# Varying a minibinder against a bacterial GYD domain protein

The target is a GYD domain-containing protein from bacteria.

Target sequence: MVTYVGLMSFTDKGLQSVKDTTKRAAAAKEAAKKSGVNLRELVWTLGEYDLVSIIEADDEQALAAFSLATAMQGNVRFQTLRAFTASEMDAILAKLP

Starting binder: RMNSMSMLEDSVFKYRDSALAGDDEGKRRAEEAIRYILKNLDGWTDADADAFMREAERYLRAK

Structure prediction before any mutation:
């Protein structure tokens, strides 16, 4: 399991139908499960990005499949960050001299 | 790795946009970019990339 942060922005298409955004998000969570992706936290934000999610993927292939499905629907663009939990970060820190 | 996933999504968007615009050259170039990125993922094969592109075409046809 690999953790990412998803930073999402609406496309013009996504804004045109923004009234559907919560329903699309619910459908995206269900579709993500089929690809081995859990959208653990999903919130709508004000500022640089429109949505932020904590993404847990089985592997990079699972995230790639989710990215394909999301991009082809054309409502949001994703930028992803490889993220570490506190316990993962502690393991990294333990390797410091 | 962050750049690889963000690059993949950007390339898939370009593929979609080119296909919808009837831009066959743009579509082909975007596919080349997608395949290049996928080849650099752990455990990814040419057969997996072919399946990925077939699925992308299915999304286009479902429209």

Every structure and binding outcome here is a computed prediction, untested by experiment.

(1) The first mutant combines F52I and L60P in the binder's third helix, where F52 rests against target A64 and L68, and L60 against target M72. Predicted binding is far weaker, and the binder has no reliable placement. Proline probably disrupts the helix, though the lost aromatic ring may also matter.

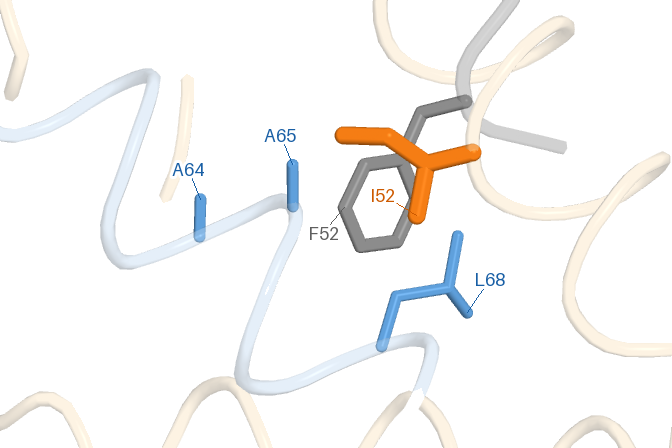
F52I, overlaid on the parent's pose near target A64, A65 and L68, with the old side chain gray, the new one orange and target residues blue. The close-ups each come from a single predicted structure, whose polar contacts are dashed; the text goes by what most predictions agree on, which may be fewer bonds.

(2) F13K replaces a ring in the first helix that touches target T11, A71, G74, V76 and R77. The result is much weaker predicted binding, with no trustworthy complex. Lysine likely fills this patch poorly and brings a positive charge near target R77.

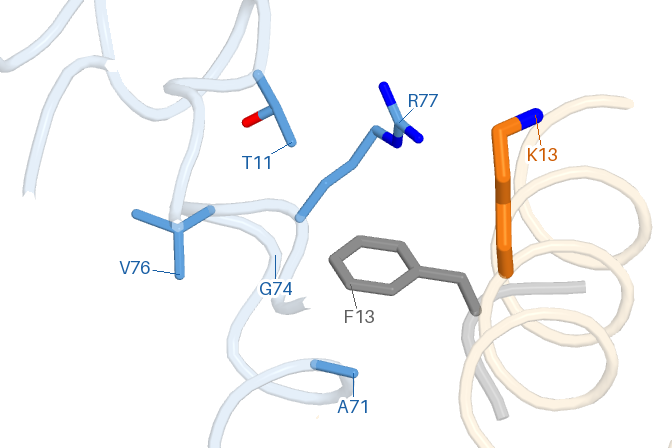
F13K among target T11, A71, G74, V76 and R77.

(3) F52Y adds a hydroxyl to the ring lying against target A64 and L68. Predicted binding is about the same, so the parent sequence keeps F52. Tyrosine preserves both contacts and hydrogen bonds to the A64 backbone, while binder D42 gains a backbone hydrogen bond to target Q61. The ring itself seems to do the useful work.

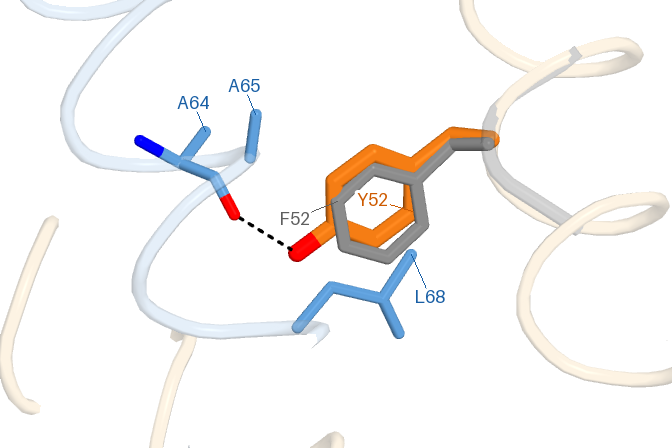
F52Y beside target A64, A65 and L68.

(4) M2E and E9Y come together. Binder M2, in the opening loop, has no steady target contact, while E9, in the first helix, touches target R77 and F78 and hydrogen bonds to the F78 backbone. Predicted binding is stronger, and this becomes the parent sequence. Y9 still touches R77 and F78, also covers target S67, T70 and A71, and bonds to the V76 backbone. E2 finds no partner, which suggests the broad ring helps, although the pair cannot establish that.

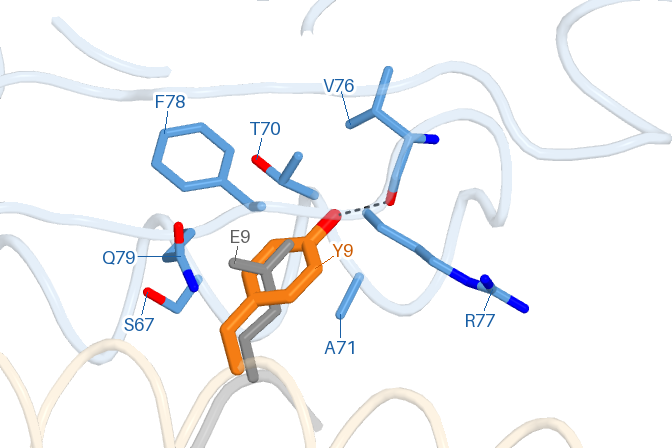
E9Y with target S67, T70, A71 and V76 through Q79.

(5) Y9E takes that ring away from target S67, T70, A71, R77 and F78, leaving binder E2 in place. The mutant is predicted to bind more weakly, so Y9 stays. Glutamate returns to its narrower contacts with R77 and F78. Tyrosine is thus preferred in this parent sequence, probably because it spans the target's helix and strand.

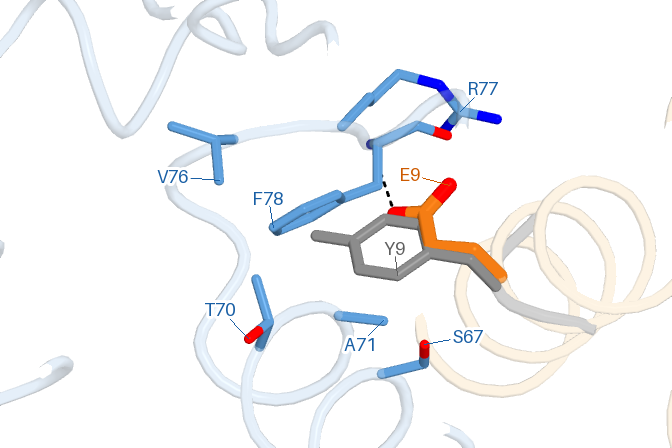
Y9E with target S67, T70, A71 and V76 through F78.

(6) G43L adds a side chain at a loop position that only grazes target Q61. Weaker predicted binding follows. L43 makes a backbone hydrogen bond to Q61, so the contacts do not explain the loss. The loop may need glycine's flexibility.

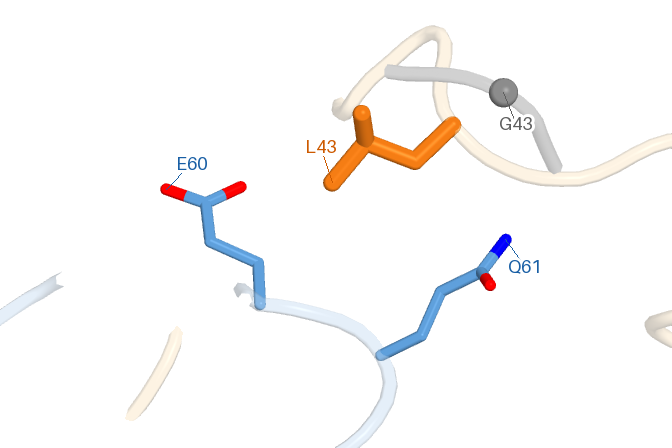
G43L near target E60 and Q61.

(7) R16L removes a first-helix arginine that touches target M72 and G74, hydrogen bonds to the M72 backbone and sits near the target's positive K13. Predicted binding becomes far weaker, and no dependable complex forms. Leucine's side chain cannot donate that hydrogen bond, which may outweigh any relief from charge repulsion.

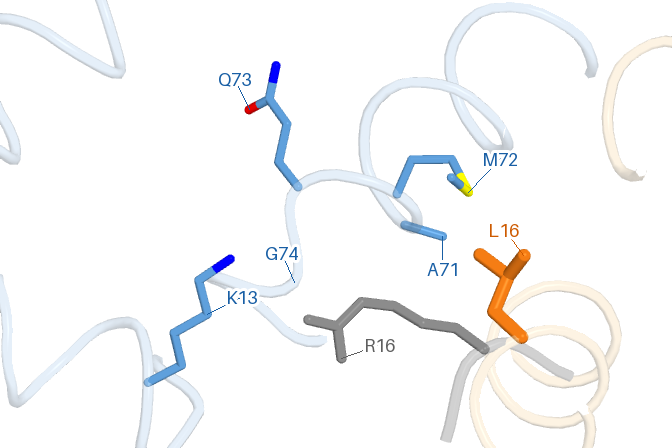
R16L with target K13 and A71 through G74.

(8) Y59F strips the hydroxyl from a third-helix ring that meets target L68, A69 and M72. Predicted binding hardly changes, and Y59 is retained. Phenylalanine touches the same residues, suggesting that this nonpolar patch has little use for the hydroxyl.

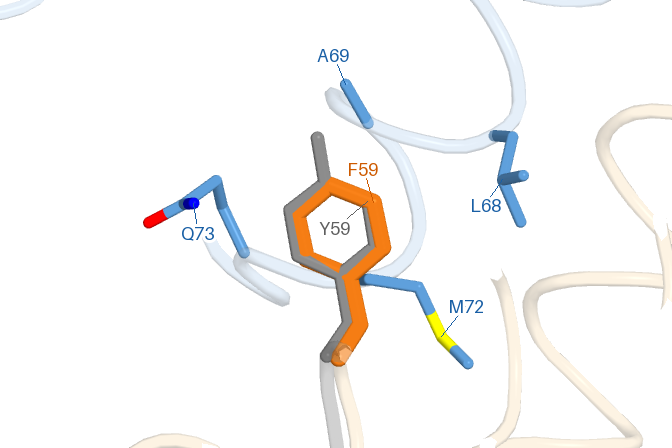
Y59F against target L68, A69, M72 and Q73.

(9) Y9E is paired with A56M. Binder Y9 bridges the target's helix and strand, while A56, in the third helix, just brushes target L68 and M72. Predicted binding is far weaker, with no convincing binding position. Y9E alone costs less, so methionine appears to add damage, perhaps by crowding a tight space.

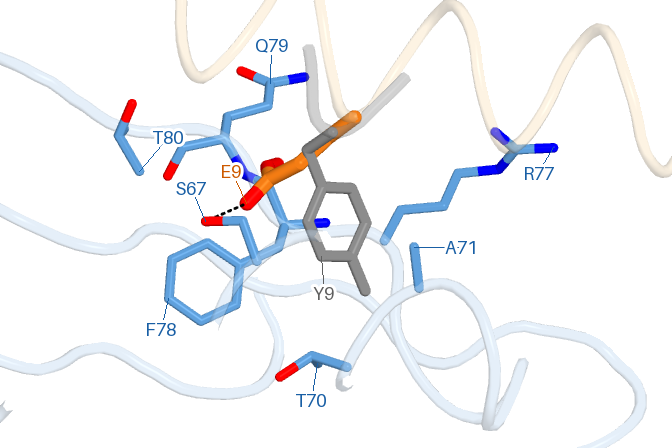
Y9E near target S67, T70, A71 and R77 through T80.

(10) R16E reverses the charge of the arginine that bonds to the target's M72 backbone near target K13. This gives much weaker predicted binding and leaves the binder's placement uncertain. Glutamate might attract K13, but it shares leucine's inability to donate a side-chain hydrogen bond. Arginine's reach and bonding seem more important than matching the nearby charge.

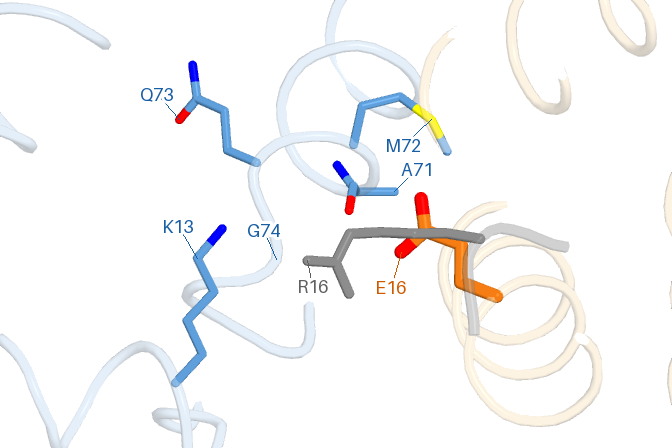
R16E with target K13 and A71 through G74.

(11) L41R changes a second-helix leucine that leans on target E60. Predicted binding holds roughly level, and the parent sequence keeps L41. Despite the opposite charges, arginine makes no lasting contact with E60. Binder M5 picks up target F66 and T80, and binder L8 meets target S67, possibly offsetting the loss.

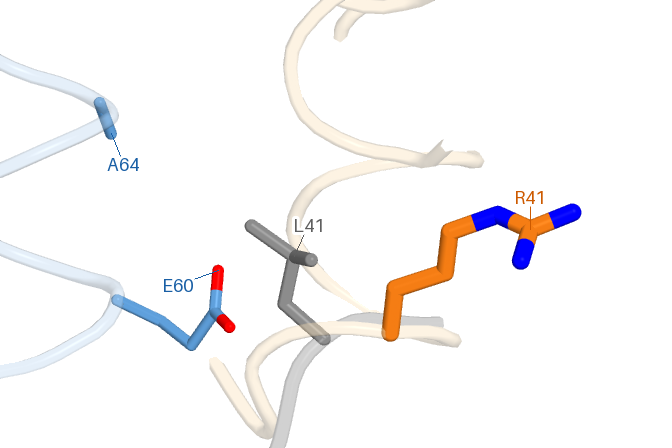
L41R near target E60 and A64.

(12) K63Q alters the binder's last residue, which has no steady contact with the target. Predicted binding comes out stronger, and the substitution is carried forward. Q63 hydrogen bonds to the backbone of target M72, plausibly tethering a loose chain end.

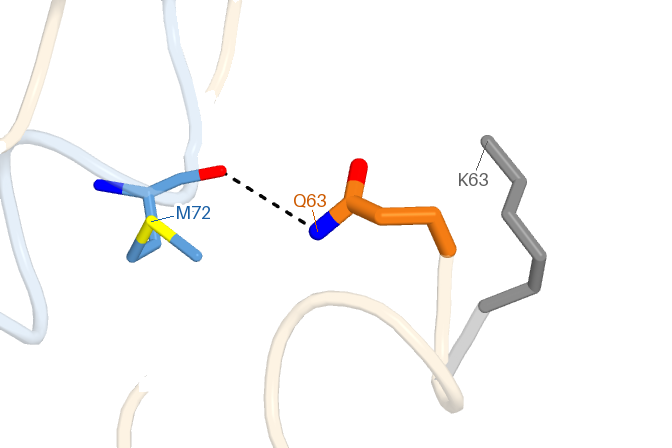
K63Q beside target M72.

(13) D42M replaces a second-helix aspartate that skims target E60 and Q61. The prediction is for stronger binding, so M42 joins the parent sequence. Methionine lies against E60, and binder W44 gains a hydrogen bond to E60 and a contact with target A64, though binder V12 loses target M72. Removing a negative charge beside a glutamate probably helps, as may the added nonpolar surface.

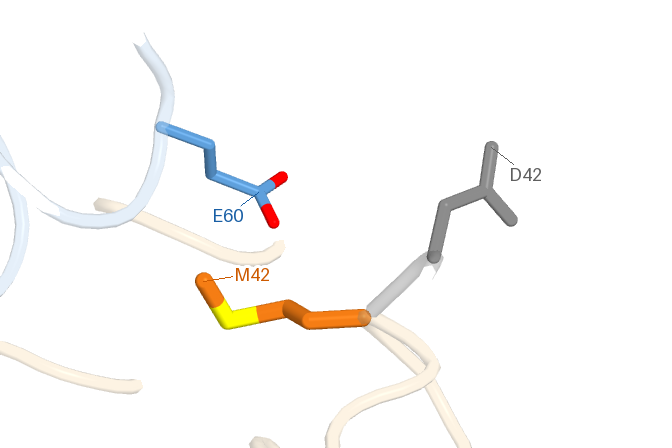
D42M beside target E60, with the old binder overlaid on the new pose.

(14) Y9E now comes with D48E. Binder Y9 covers target S67, T70, A71, R77 and F78, and D48, in the third helix, hydrogen bonds to target Q61. Predicted binding is stronger, and both substitutions are kept. E48 preserves the Q61 bond, while E9 adopts a different arrangement from before, hydrogen bonding to target S67 and to both the side chain and backbone of T80. That network may explain why glutamate works here but not in mutant 5. Whether D48E or the inherited K63Q and D42M enable it is unresolved.

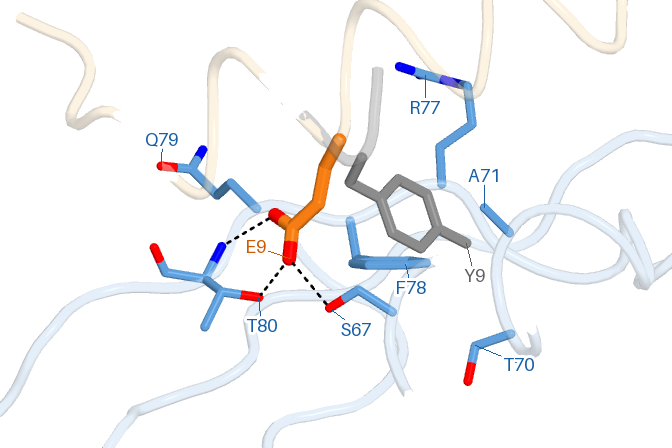
Y9E among target S67, T70, A71 and R77 through T80.

(15) N3V swaps out an asparagine in the opening loop that hydrogen bonds to the backbone of target T80. Predicted binding is far weaker. Valine makes no stable target contact, and its side chain cannot hydrogen bond, so the binder likely loses an anchor on the strand.

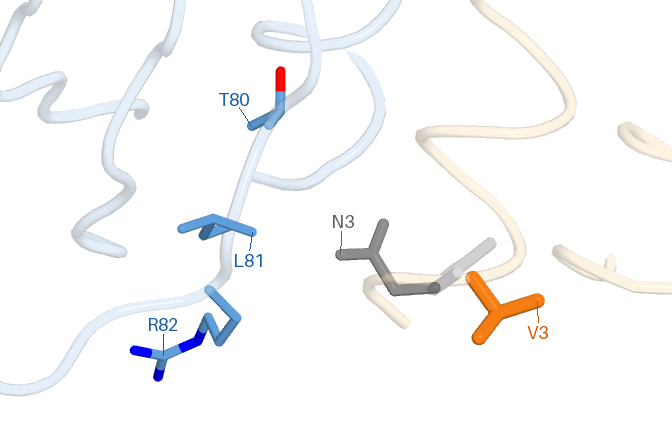
N3V near target T80, L81 and R82.

(16) E9D and Y15W both change the first helix, where E9 bonds to target S67 and T80, and Y15 has no steady target partner. The pair gives weaker predicted binding and is dropped. D9 loses those bonds and reaches the target's F78 backbone instead, while W15 touches target M72. Aspartate may be too short for the network, but neither substitution is tested alone.

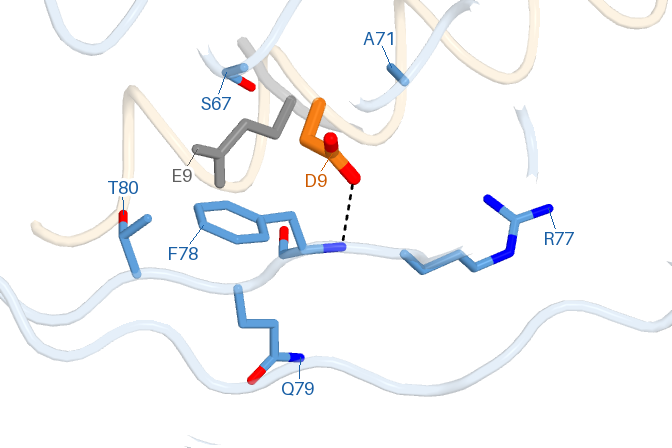
E9D with target S67, A71 and R77 through T80.

The best design overall is mutant 14, with far stronger predicted binding than the start and a confidently modelled interface. It carries M2E, D42M, D48E and K63Q, and position 9 is back to glutamate.

Final binder: RENSMSMLEDSVFKYRDSALAGDDEGKRRAEEAIRYILKNLMGWTDAEADAFMREAERYLRAQ

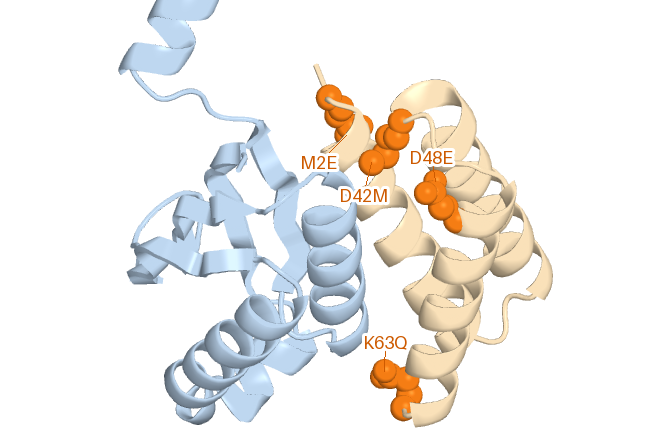
The final complex, with the target pale blue, the binder pale orange and side chains that differ from the start as orange spheres.

Against this target, the predictions favor nonpolar cover for the helix face formed by A64, L68, A71 and M72. Binder V12, F13, W44, F52, Y59 and L60 supply much of it. An aromatic ring appears to suit position 13, and either phenylalanine or tyrosine serves at 52 and 59.

Around that core, they favor hydrogen bonds, especially to exposed target backbone. Binder N3, S6 and E9 hold the strand at target T80, while binder R16 and Q63 reach target M72. Position 9 can favor tyrosine or glutamate, depending on the rest of the sequence. Near target E60 and Q61, the preferred design has methionine at 42, glycine at 43 and a hydrogen-bonding glutamate at 48.

The predictions argue against lysine at 13, aspartate at 42, and replacing N3 or R16 with side chains that cannot donate a hydrogen bond. Proline at 60 and a bulky residue at 56 also look unfavorable, though each appears only alongside another substitution.